# Substitutions in an antibody Fv directed at a Pseudomonas carrier domain

The binder, an antibody Fv, covers a largely helical surface of a carrier domain-containing protein from Pseudomonas, together with an adjoining loop. This surface mixes tyrosines and aliphatic side chains with charged residues, many of them acidic.

Target sequence: MGLSVVEISVEAKVAYILSEYLGVSCKLESCLRIVEDLNVDSMGVVEIVVLIGEEFDIEVPPDQVARWRSVMDIINTVQDVLRR

Starting Fv: VH: QVQLQQSDAELVKPGASVKISCKASGYTSTNYFAHWAKQKPEQGLEWIGYIQAGSGDTKYNEKFKGKATLTADKSSSTAYMQLNSLTSEDSAVYFCKRPIKEHWGQGTTLTVSS VL: DIQMTQSPASLSVSVGETVTITCRASENIEYMLAWYQQKQGKSPQLLVYAASALADGVPSRFSGSGSGTQYSLKINSLQSEDFGSYYCQHAYEPPYTFGGGTRLEIK

A model of the two together, with the target as the first chain:
């Protein structure tokens, strides 16, 4: 039903970072596809990895980045790393 | 690191056009967005629009369609905003900014007077 | 377009006091809000993004909070360098409108 306070914070921060970087709204849905809906190329993915790593003070796992297809995948990666 | 240098202040007559530049240095990507904002004295900030330097894609605040035209020159890392058909209502300080790192340009003062 | 109503418009306070500035959005903006500080004659500087995330180098006496349509910026133990203007801006969907601003004056 509801997300925990920590999960909501991660989702909001990721959405804000992406909205600012891409110039589009990531409102509502984490299902937006990184390439098809947000028009992010491989260099853009690298920049997003850096921004996420700095914001959350984490090392983003390269194997997860390689599997990223949607905004939800980014959020899940951050949540997974933070739970560790 | 990243710095945004805007062109110098402009004093122009009504009906003229002006093109304000915003040059980025120290950047690590060619797929950045440049946002533009207007600030009149004793008034708040207004968002004008953005341009993605890599693709040329733009989005405008409806209030500024026809007034502002955003372009970018990828080879020089410079974004531009052209303002047309100037009136005294266009007198303001104009800022560019890149998102995320919060690098704002120093602002360009435009004065439209007869 | 989403309207941002910011209050108060101005505030005169002493060093050491606690200040709260509020922004109300006309629609749910789902934490997509930033706070900027602008000192006279300078460009705005990011203080807070995503409603509550402090930008790099911002003192911990600044904090942001809120959800939905209501958001606040709090400054604890105000310092003399904190005077200036403060603006909120949503990042939910274009146009990315700003609040009307709050001028913070130190007695």
């Amino acid at each position: 039903m509801g997300l925990s306070v920590v999960e909501i914070s991660v989702e909001a921060k990721v959405a804000y970072i992406l909205s600012e970087y891409l110039g589009v709204s990531c409102k509502l849905e984490s299902c937006l596809r990184i390439v098809e809906d947000l028009n992010v190329d491989s260099m853009g993915v690298v920049e997003i990895v850096v921004l996420i790593g700095e914001e959350f003070d984490i090392e983003v796992p390269p194997d997860q980045v390689a599997r990223w297809r949607s905004v939800m995948d980014i959020i899940n990666t951050v949540q997974d790393v933070l739970r560790r | 690191q990243v710095q945004l240098q805007q062109s110098d202040a402009e004093l122009v007559k009504p009906g003229a056009s002006v093109k304000i530049s915003c040059k980025a240095s120290g950047y690590t990507s060619t797929n950045y967005f440049a946002h533009w904002a207007k600030q009149k004295p004793e008034q708040g900030l207004e968002w004008i629009g953005y341009i993605q330097a890599g693709s040329g894609d733009t989005k405008y605040n409806e209030k500024f369609k026809g007034k502002a035209t955003l372009t970018a020159d990828k080879s020089s890392s410079t974004a531009y905003m052209q303002l047309n058909s100037l009136t005294s209502e266009d007198s303001a300080v104009y800022f560019c900014k890149r998102p995320i790192k919060e690098h704002w340009g120093q602002g360009t003062t435009l004065t439209v007077s007869s | 377009d989403i309207q941002m109503t910011q209050s108060p418009a101005s505030l005169s306070v002493s060093v050491g006091e606690t200040v709260t500035i509020t922004c109300r959005a006309s629609e749910n903006i789902e934490y997509m809000l930033a706070w900027y500080q602008q000192k006279q004659g300078k460009s705005p500087q990011l203080l807070v993004y995503a409603a509550s995330a402090l930008a790099d180098g911002v003192p911990s006496r600044f904090s942001g909070s809120g959800s939905g349509t209501q958001y606040s910026l709090k400054i604890n133990s105000l310092q003399s360098e904190d005077f200036g203007s403060y603006y909120c801006q949503h990042a939910y969907e274009p146009p990315y409108t700003f609040g009307g601003g709050t001028r913070l004056e130190i007695k």

All structures are predicted, and every outcome is a computed score of the modelled interface, not a measurement. Numbering is sequential along each chain. Each design is made from, and compared with, the best so far, called the incumbent.

## Heavy-chain His35Val

Valine replaces heavy-chain His35 in CDR-H1, which only grazes target Glu20. The design is about level by the score, and the starting Fv remains the incumbent. Val35 makes no persistent contact, suggesting that this position contributes little.

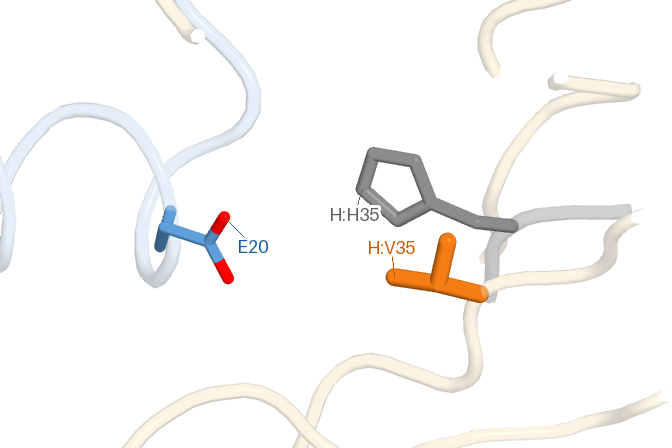
Heavy-chain His35Val is shown with target Glu20, with the old side chain in gray, the new one in orange and the target in blue. Throughout, dashed lines are the polar contacts of just the one model drawn; the text goes by what most predictions agree on, which may be fewer bonds.

## Light-chain Ala53Trp

Light-chain Ala53 in CDR-L2, which rests against target Lys13, becomes tryptophan. This design is far superior by the score and becomes the incumbent. Trp53 lies against target Ser9 and Lys13 and hydrogen-bonds to the Ser9 backbone, while light-chain Tyr49 switches its hydrogen bond from target Glu55 to Lys13. The indole probably helps by covering helix surface that a methyl group cannot reach and by supplying a hydrogen-bond donor.

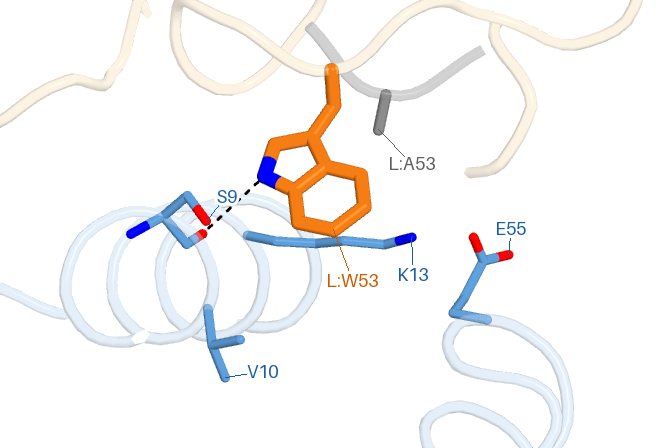
Light-chain Ala53Trp is shown with target Ser9, Val10, Lys13 and Glu55.

## Light-chain Glu30Lys + Ser52Lys

Lysines replace light-chain Glu30, which hydrogen-bonds to the backbone of target Leu28 near the like-charged Glu29, and light-chain Ser52, which brushes target Ser9. By the score the design is far inferior, and it is dropped. No reliable binding arrangement is predicted, so contacts cannot explain the loss or assign it to either lysine.

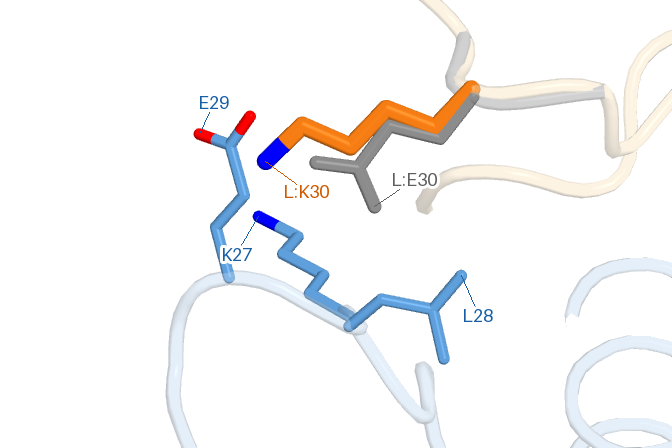
Light-chain Glu30Lys is overlaid on the earlier pose, with target Lys27, Leu28 and Glu29.

## Heavy-chain Asn31Arg + Ile100Pro

Heavy-chain Asn31 in CDR-H1, in marginal contact with target Tyr21, becomes arginine. Heavy-chain Ile100 in CDR-H3, which lies against target Glu20, Tyr21 and Leu51, becomes proline. The pair is superior by the score and is carried forward. Arg31 contacts target Tyr21 and Leu22 and hydrogen-bonds to the Leu22 backbone, whereas Pro100 only skims Glu20. The new contacts may outweigh those lost, but the substitutions are not separated here.

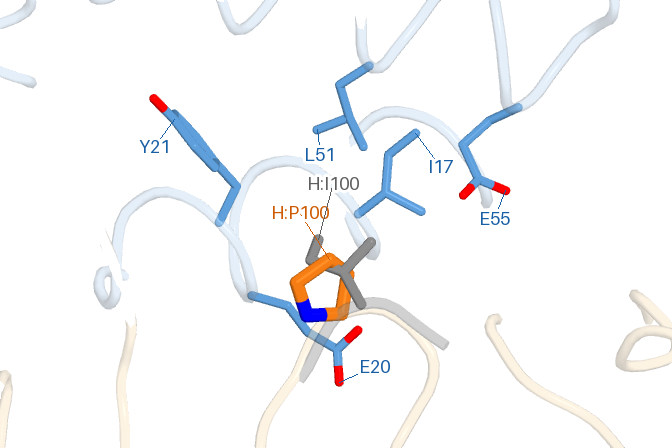
Heavy-chain Ile100Pro is shown with target Ile17, Glu20, Tyr21, Leu51 and Glu55.

## Light-chain Met32Ile + Trp53Leu + Tyr92Phe

Isoleucine, leucine and phenylalanine replace light-chain Met32, Trp53 and Tyr92. The methionine contacts target Ala15 and Tyr16, the tryptophan covers target Ser9, Val10 and Lys13, and the tyrosine meets target Ser25 and Lys27. The result is far inferior by the score, and the incumbent stands. The Fv cannot be placed with confidence, leaving the share of each substitution unknown.

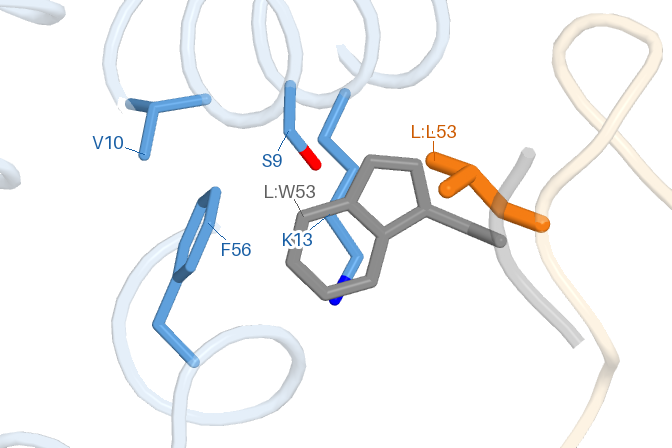
Light-chain Trp53Leu is shown with target Ser9, Val10, Lys13 and Phe56.

## Heavy-chain Phe33Tyr + light-chain Ala91Val

Heavy-chain Phe33, against target Tyr21, Leu22 and Gly23, becomes tyrosine, and light-chain Ala91, against target Tyr16, becomes valine. The score is essentially unchanged, and neither is kept. Both residues retain their partners, and Tyr33 adds a hydrogen bond to the target Leu22 backbone without evident net benefit.

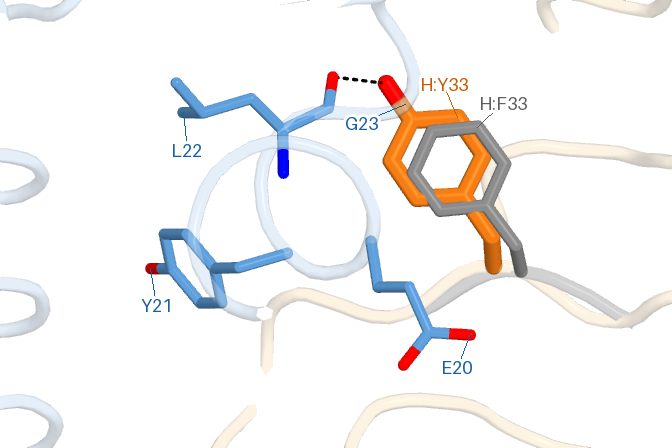
Heavy-chain Phe33Tyr is shown with target Glu20, Tyr21, Leu22 and Gly23.

## Light-chain Met32Leu

Leucine replaces light-chain Met32 in CDR-L1, which sits on target Ala15 and Tyr16. The design proves far inferior by the score and is discarded. Leu32 still touches Tyr16, but the Fv shifts, and light-chain Ala91 loses that same partner. Flexible, unbranched methionine may fit this site in a way that branched leucine cannot.

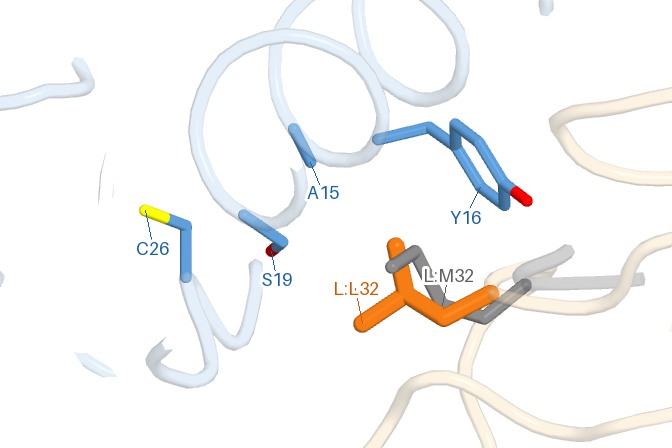
Light-chain Met32Leu is shown with target Ala15, Tyr16, Ser19 and Cys26.

## Heavy-chain Arg31Lys + light-chain Tyr31Ile + Glu93Tyr

Lysine replaces heavy-chain Arg31, which engages target Tyr21 and Leu22. Light-chain Tyr31, on target Ile8 and Ala12, becomes isoleucine, and light-chain Glu93, salt-bridged to target Lys27, becomes tyrosine. Far inferior by the score, the design is set aside. The Fv docks differently, with Lys31 against target Glu20 and Leu51 and neither new light-chain residue in stable contact. Any of the substitutions could be responsible.

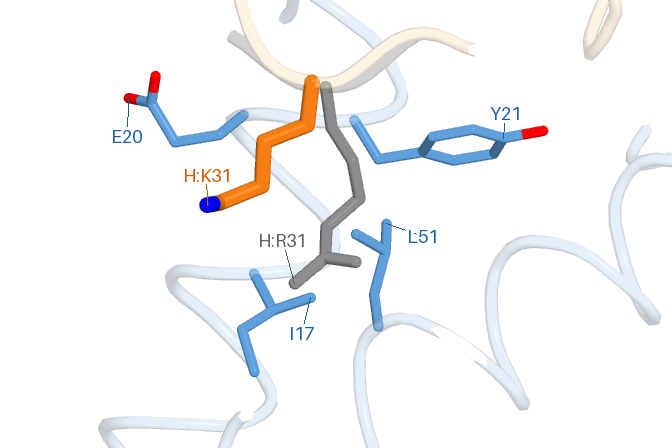
Heavy-chain Arg31Lys is shown with target Ile17, Glu20, Tyr21 and Leu51, the old binder overlaid on the new pose.

## Heavy-chain Thr30Arg + Pro99Ala + Pro100His

Heavy-chain Thr30, hydrogen-bonded to target Glu47, becomes arginine. Heavy-chain Pro99 and Pro100, which respectively contact and graze target Glu20, become alanine and histidine. The design is superior by the score and takes over as incumbent.

Arg30 forms salt bridges with target Asp41 and Glu47 and lies against Met43. Ala99 hardly reaches the target, but His100 contacts target Tyr16 and hydrogen-bonds to Glu20 and Glu55. A positive charge and hydrogen-bond donors plausibly suit this acidic surface, although this comparison cannot divide the credit.

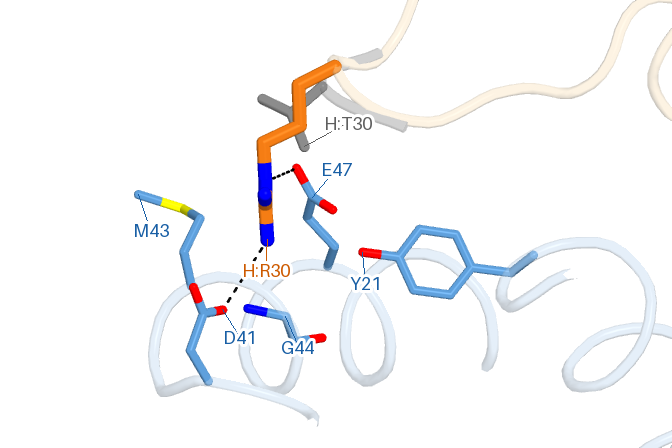
Heavy-chain Thr30Arg is shown with target Tyr21, Asp41, Met43, Gly44 and Glu47.

## Heavy-chain Arg31Leu

Heavy-chain Arg31, now hydrogen-bonded to the backbones of target Tyr21 and Leu22, becomes leucine. The score marks this design as far inferior, so arginine stays. Leu31 settles against target Glu20, Tyr21 and Leu51 as the Fv shifts, and heavy-chain Arg30 loses its salt bridge to target Asp41. The guanidinium's hydrogen bonds, which a leucine side chain cannot make, probably help position CDR-H1.

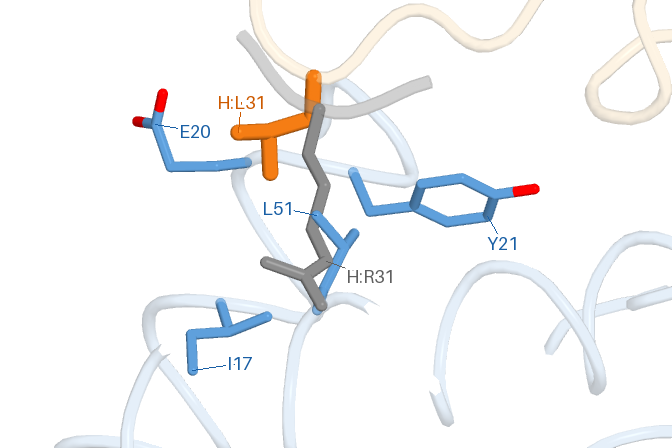
Heavy-chain Arg31Leu is shown with target Ile17, Glu20, Tyr21 and Leu51, the old binder overlaid on the new pose.

## Light-chain Met32Leu + Trp53Ala

Leucine replaces light-chain Met32, on target Tyr16, and alanine replaces light-chain Trp53, on target Ser9, Val10, Lys13 and Phe56. The combination is far inferior by the score and is not retained. In the displaced Fv, Leu32 meets target Val45 and Ala53 just reaches target Val35. Each new residue is disfavored in an earlier single comparison, so both probably contribute.

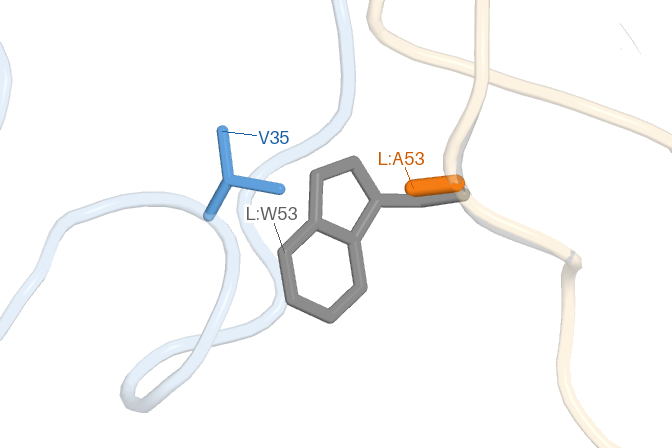
Light-chain Trp53Ala is shown with target Val35, the old binder overlaid on the new pose.

## Heavy-chain His100Pro

Heavy-chain His100, which engages target Tyr16, Glu20 and Glu55, reverts to proline. By the score the reversion is far inferior, and histidine is kept. The Fv adopts another orientation, with Pro100 on target Tyr21 and Leu22. Proline has neither a polar side chain nor a backbone NH. Although an earlier incumbent accommodates it, the present one appears to depend on histidine's hydrogen bonds.

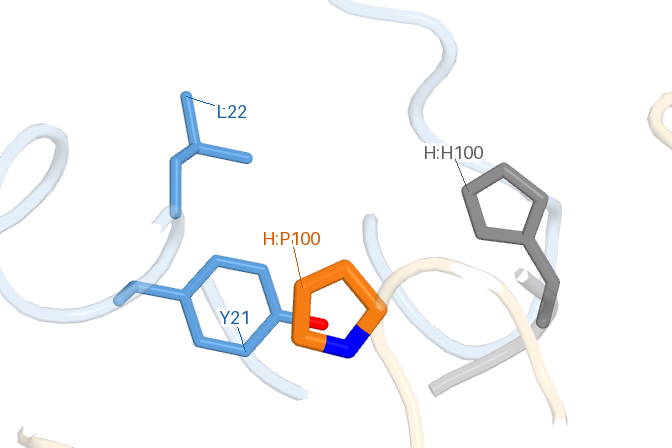
Heavy-chain His100Pro is shown with target Tyr21 and Leu22, the old binder overlaid on the new pose.

## Light-chain Ala91Val

Light-chain Ala91 in CDR-L3, against target Tyr16, becomes valine, this time alone. The design is comparable by the score, and the incumbent remains. Val91 keeps the same contact, suggesting room for either small side chain.

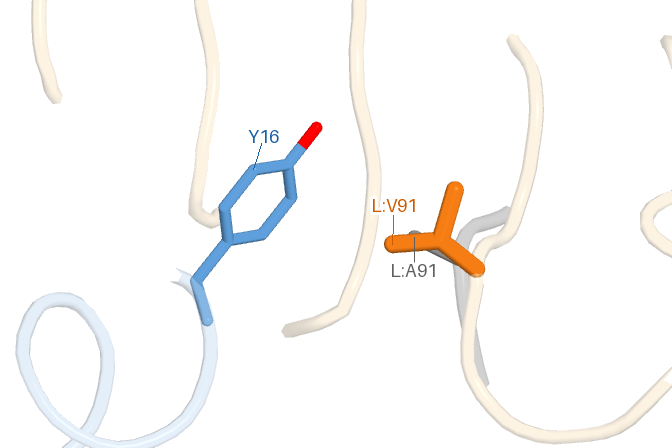
Light-chain Ala91Val is shown with target Tyr16.

## Heavy-chain Arg31Ile + light-chain Tyr92Gly

Isoleucine replaces heavy-chain Arg31, the partner of target Tyr21 and Leu22. Glycine replaces light-chain Tyr92, which rests on target Lys27 and hydrogen-bonds through its backbone to target Ser25. The pair is far inferior by the score and is dropped. In a different binding arrangement, Ile31 contacts target Glu20, Tyr21 and Leu51, while Gly92 has no lasting partner. Lost hydrogen bonds and lost aromatic packing may both matter.

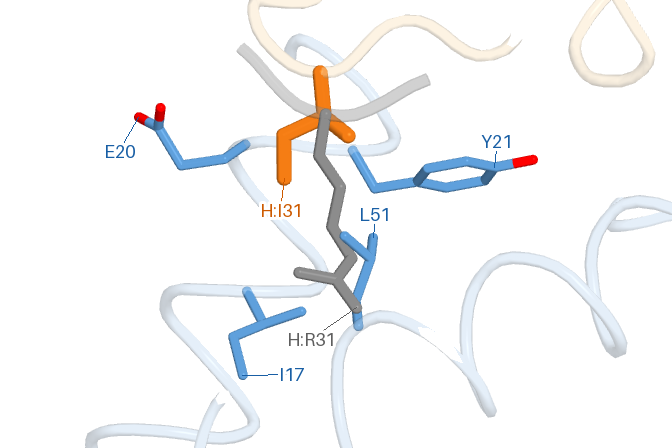
Heavy-chain Arg31Ile is shown with target Ile17, Glu20, Tyr21 and Leu51, the old binder overlaid on the new pose.

## Light-chain Tyr31Ile

Light-chain Tyr31 in CDR-L1, which covers target Ile8 and Ala12, becomes isoleucine. This design is far inferior by the score, and tyrosine stays. The Fv docks differently, with Ile31 only brushing target Ser42. The ring's reach and flat face are probably needed to cover that nonpolar patch.

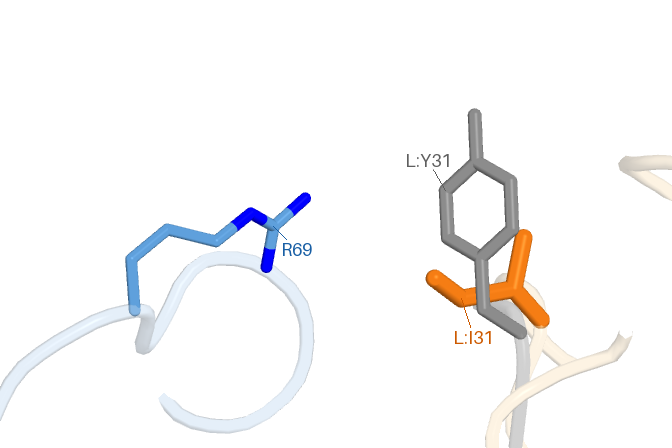
Light-chain Tyr31Ile is shown with target Arg69, the old binder overlaid on the new pose.

## Heavy-chain Arg31Pro + light-chain Tyr92Ser

Heavy-chain Arg31, on target Tyr21 and Leu22, becomes proline, and light-chain Tyr92, on target Ser25 and Lys27, becomes serine. The outcome is far inferior by the score, leaving the incumbent in place. The Fv reorients, with Pro31 against target Glu20 and Leu51 and Ser92 lacking stable contact. Losing the arginine's hydrogen bonds is a plausible cause, though the serine's part is unresolved.

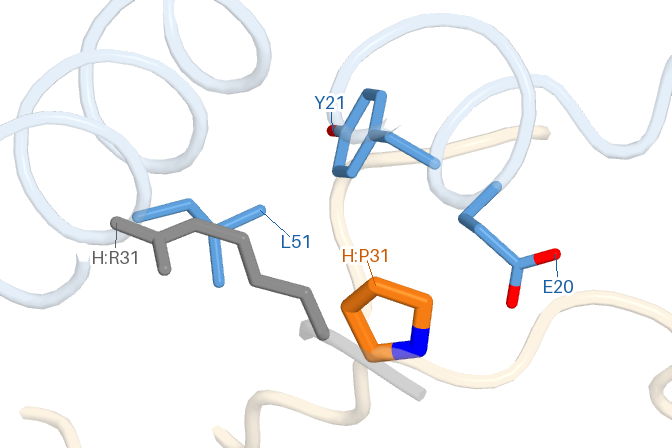
Heavy-chain Arg31Pro is shown with target Glu20, Tyr21 and Leu51, the old binder overlaid on the new pose.

## The resulting Fv and what the predictions favor

The best design carries heavy-chain Thr30Arg + Asn31Arg + Pro99Ala + Ile100His and light-chain Ala53Trp. It is far superior to the starting Fv by the score, and its interface is predicted with confidence.

Final Fv: VH: QVQLQQSDAELVKPGASVKISCKASGYTSRRYFAHWAKQKPEQGLEWIGYIQAGSGDTKYNEKFKGKATLTADKSSSTAYMQLNSLTSEDSAVYFCKRAHKEHWGQGTTLTVSS VL: DIQMTQSPASLSVSVGETVTITCRASENIEYMLAWYQQKQGKSPQLLVYAASWLADGVPSRFSGSGSGTQYSLKINSLQSEDFGSYYCQHAYEPPYTFGGGTRLEIK

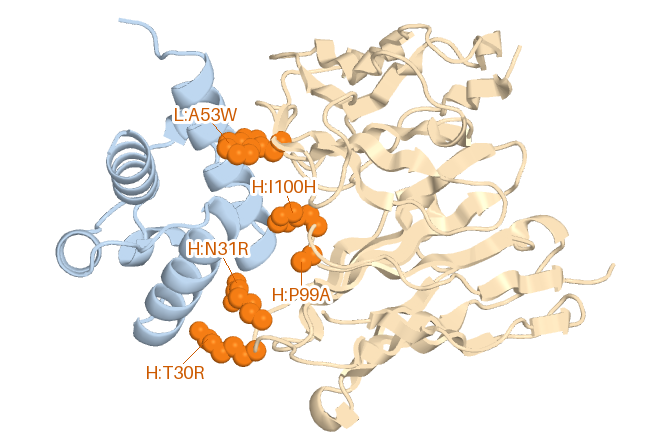
The whole final complex is shown with the target in pale blue, the binder in pale orange and side chains that differ from the start as orange spheres.

On the light chain, the predictions favor close packing along the target helix: Trp53 over target Ser9 and Lys13, aromatic Tyr31 over target Ile8 and Ala12, and flexible Met32 against target Tyr16. On the heavy chain they favor hydrogen-bond donors, with Arg31 reaching the backbone of target Tyr21 and Leu22 and His100 engaging target Glu20 and Glu55. Heavy-chain Arg30 complements target Asp41 and Glu47, although its contribution is never isolated.

The predictions disfavor branched aliphatic replacements at light-chain 31 and 32 and heavy-chain 31, as well as proline in place of heavy-chain His100, all of which move the modelled Fv. Light-chain Glu30, Ser52, Tyr92 and Glu93 change only within inferior combinations, so their individual roles remain uncertain. The substitutions tried at heavy-chain 33 and 35 and light-chain 91 make little difference to predicted binding.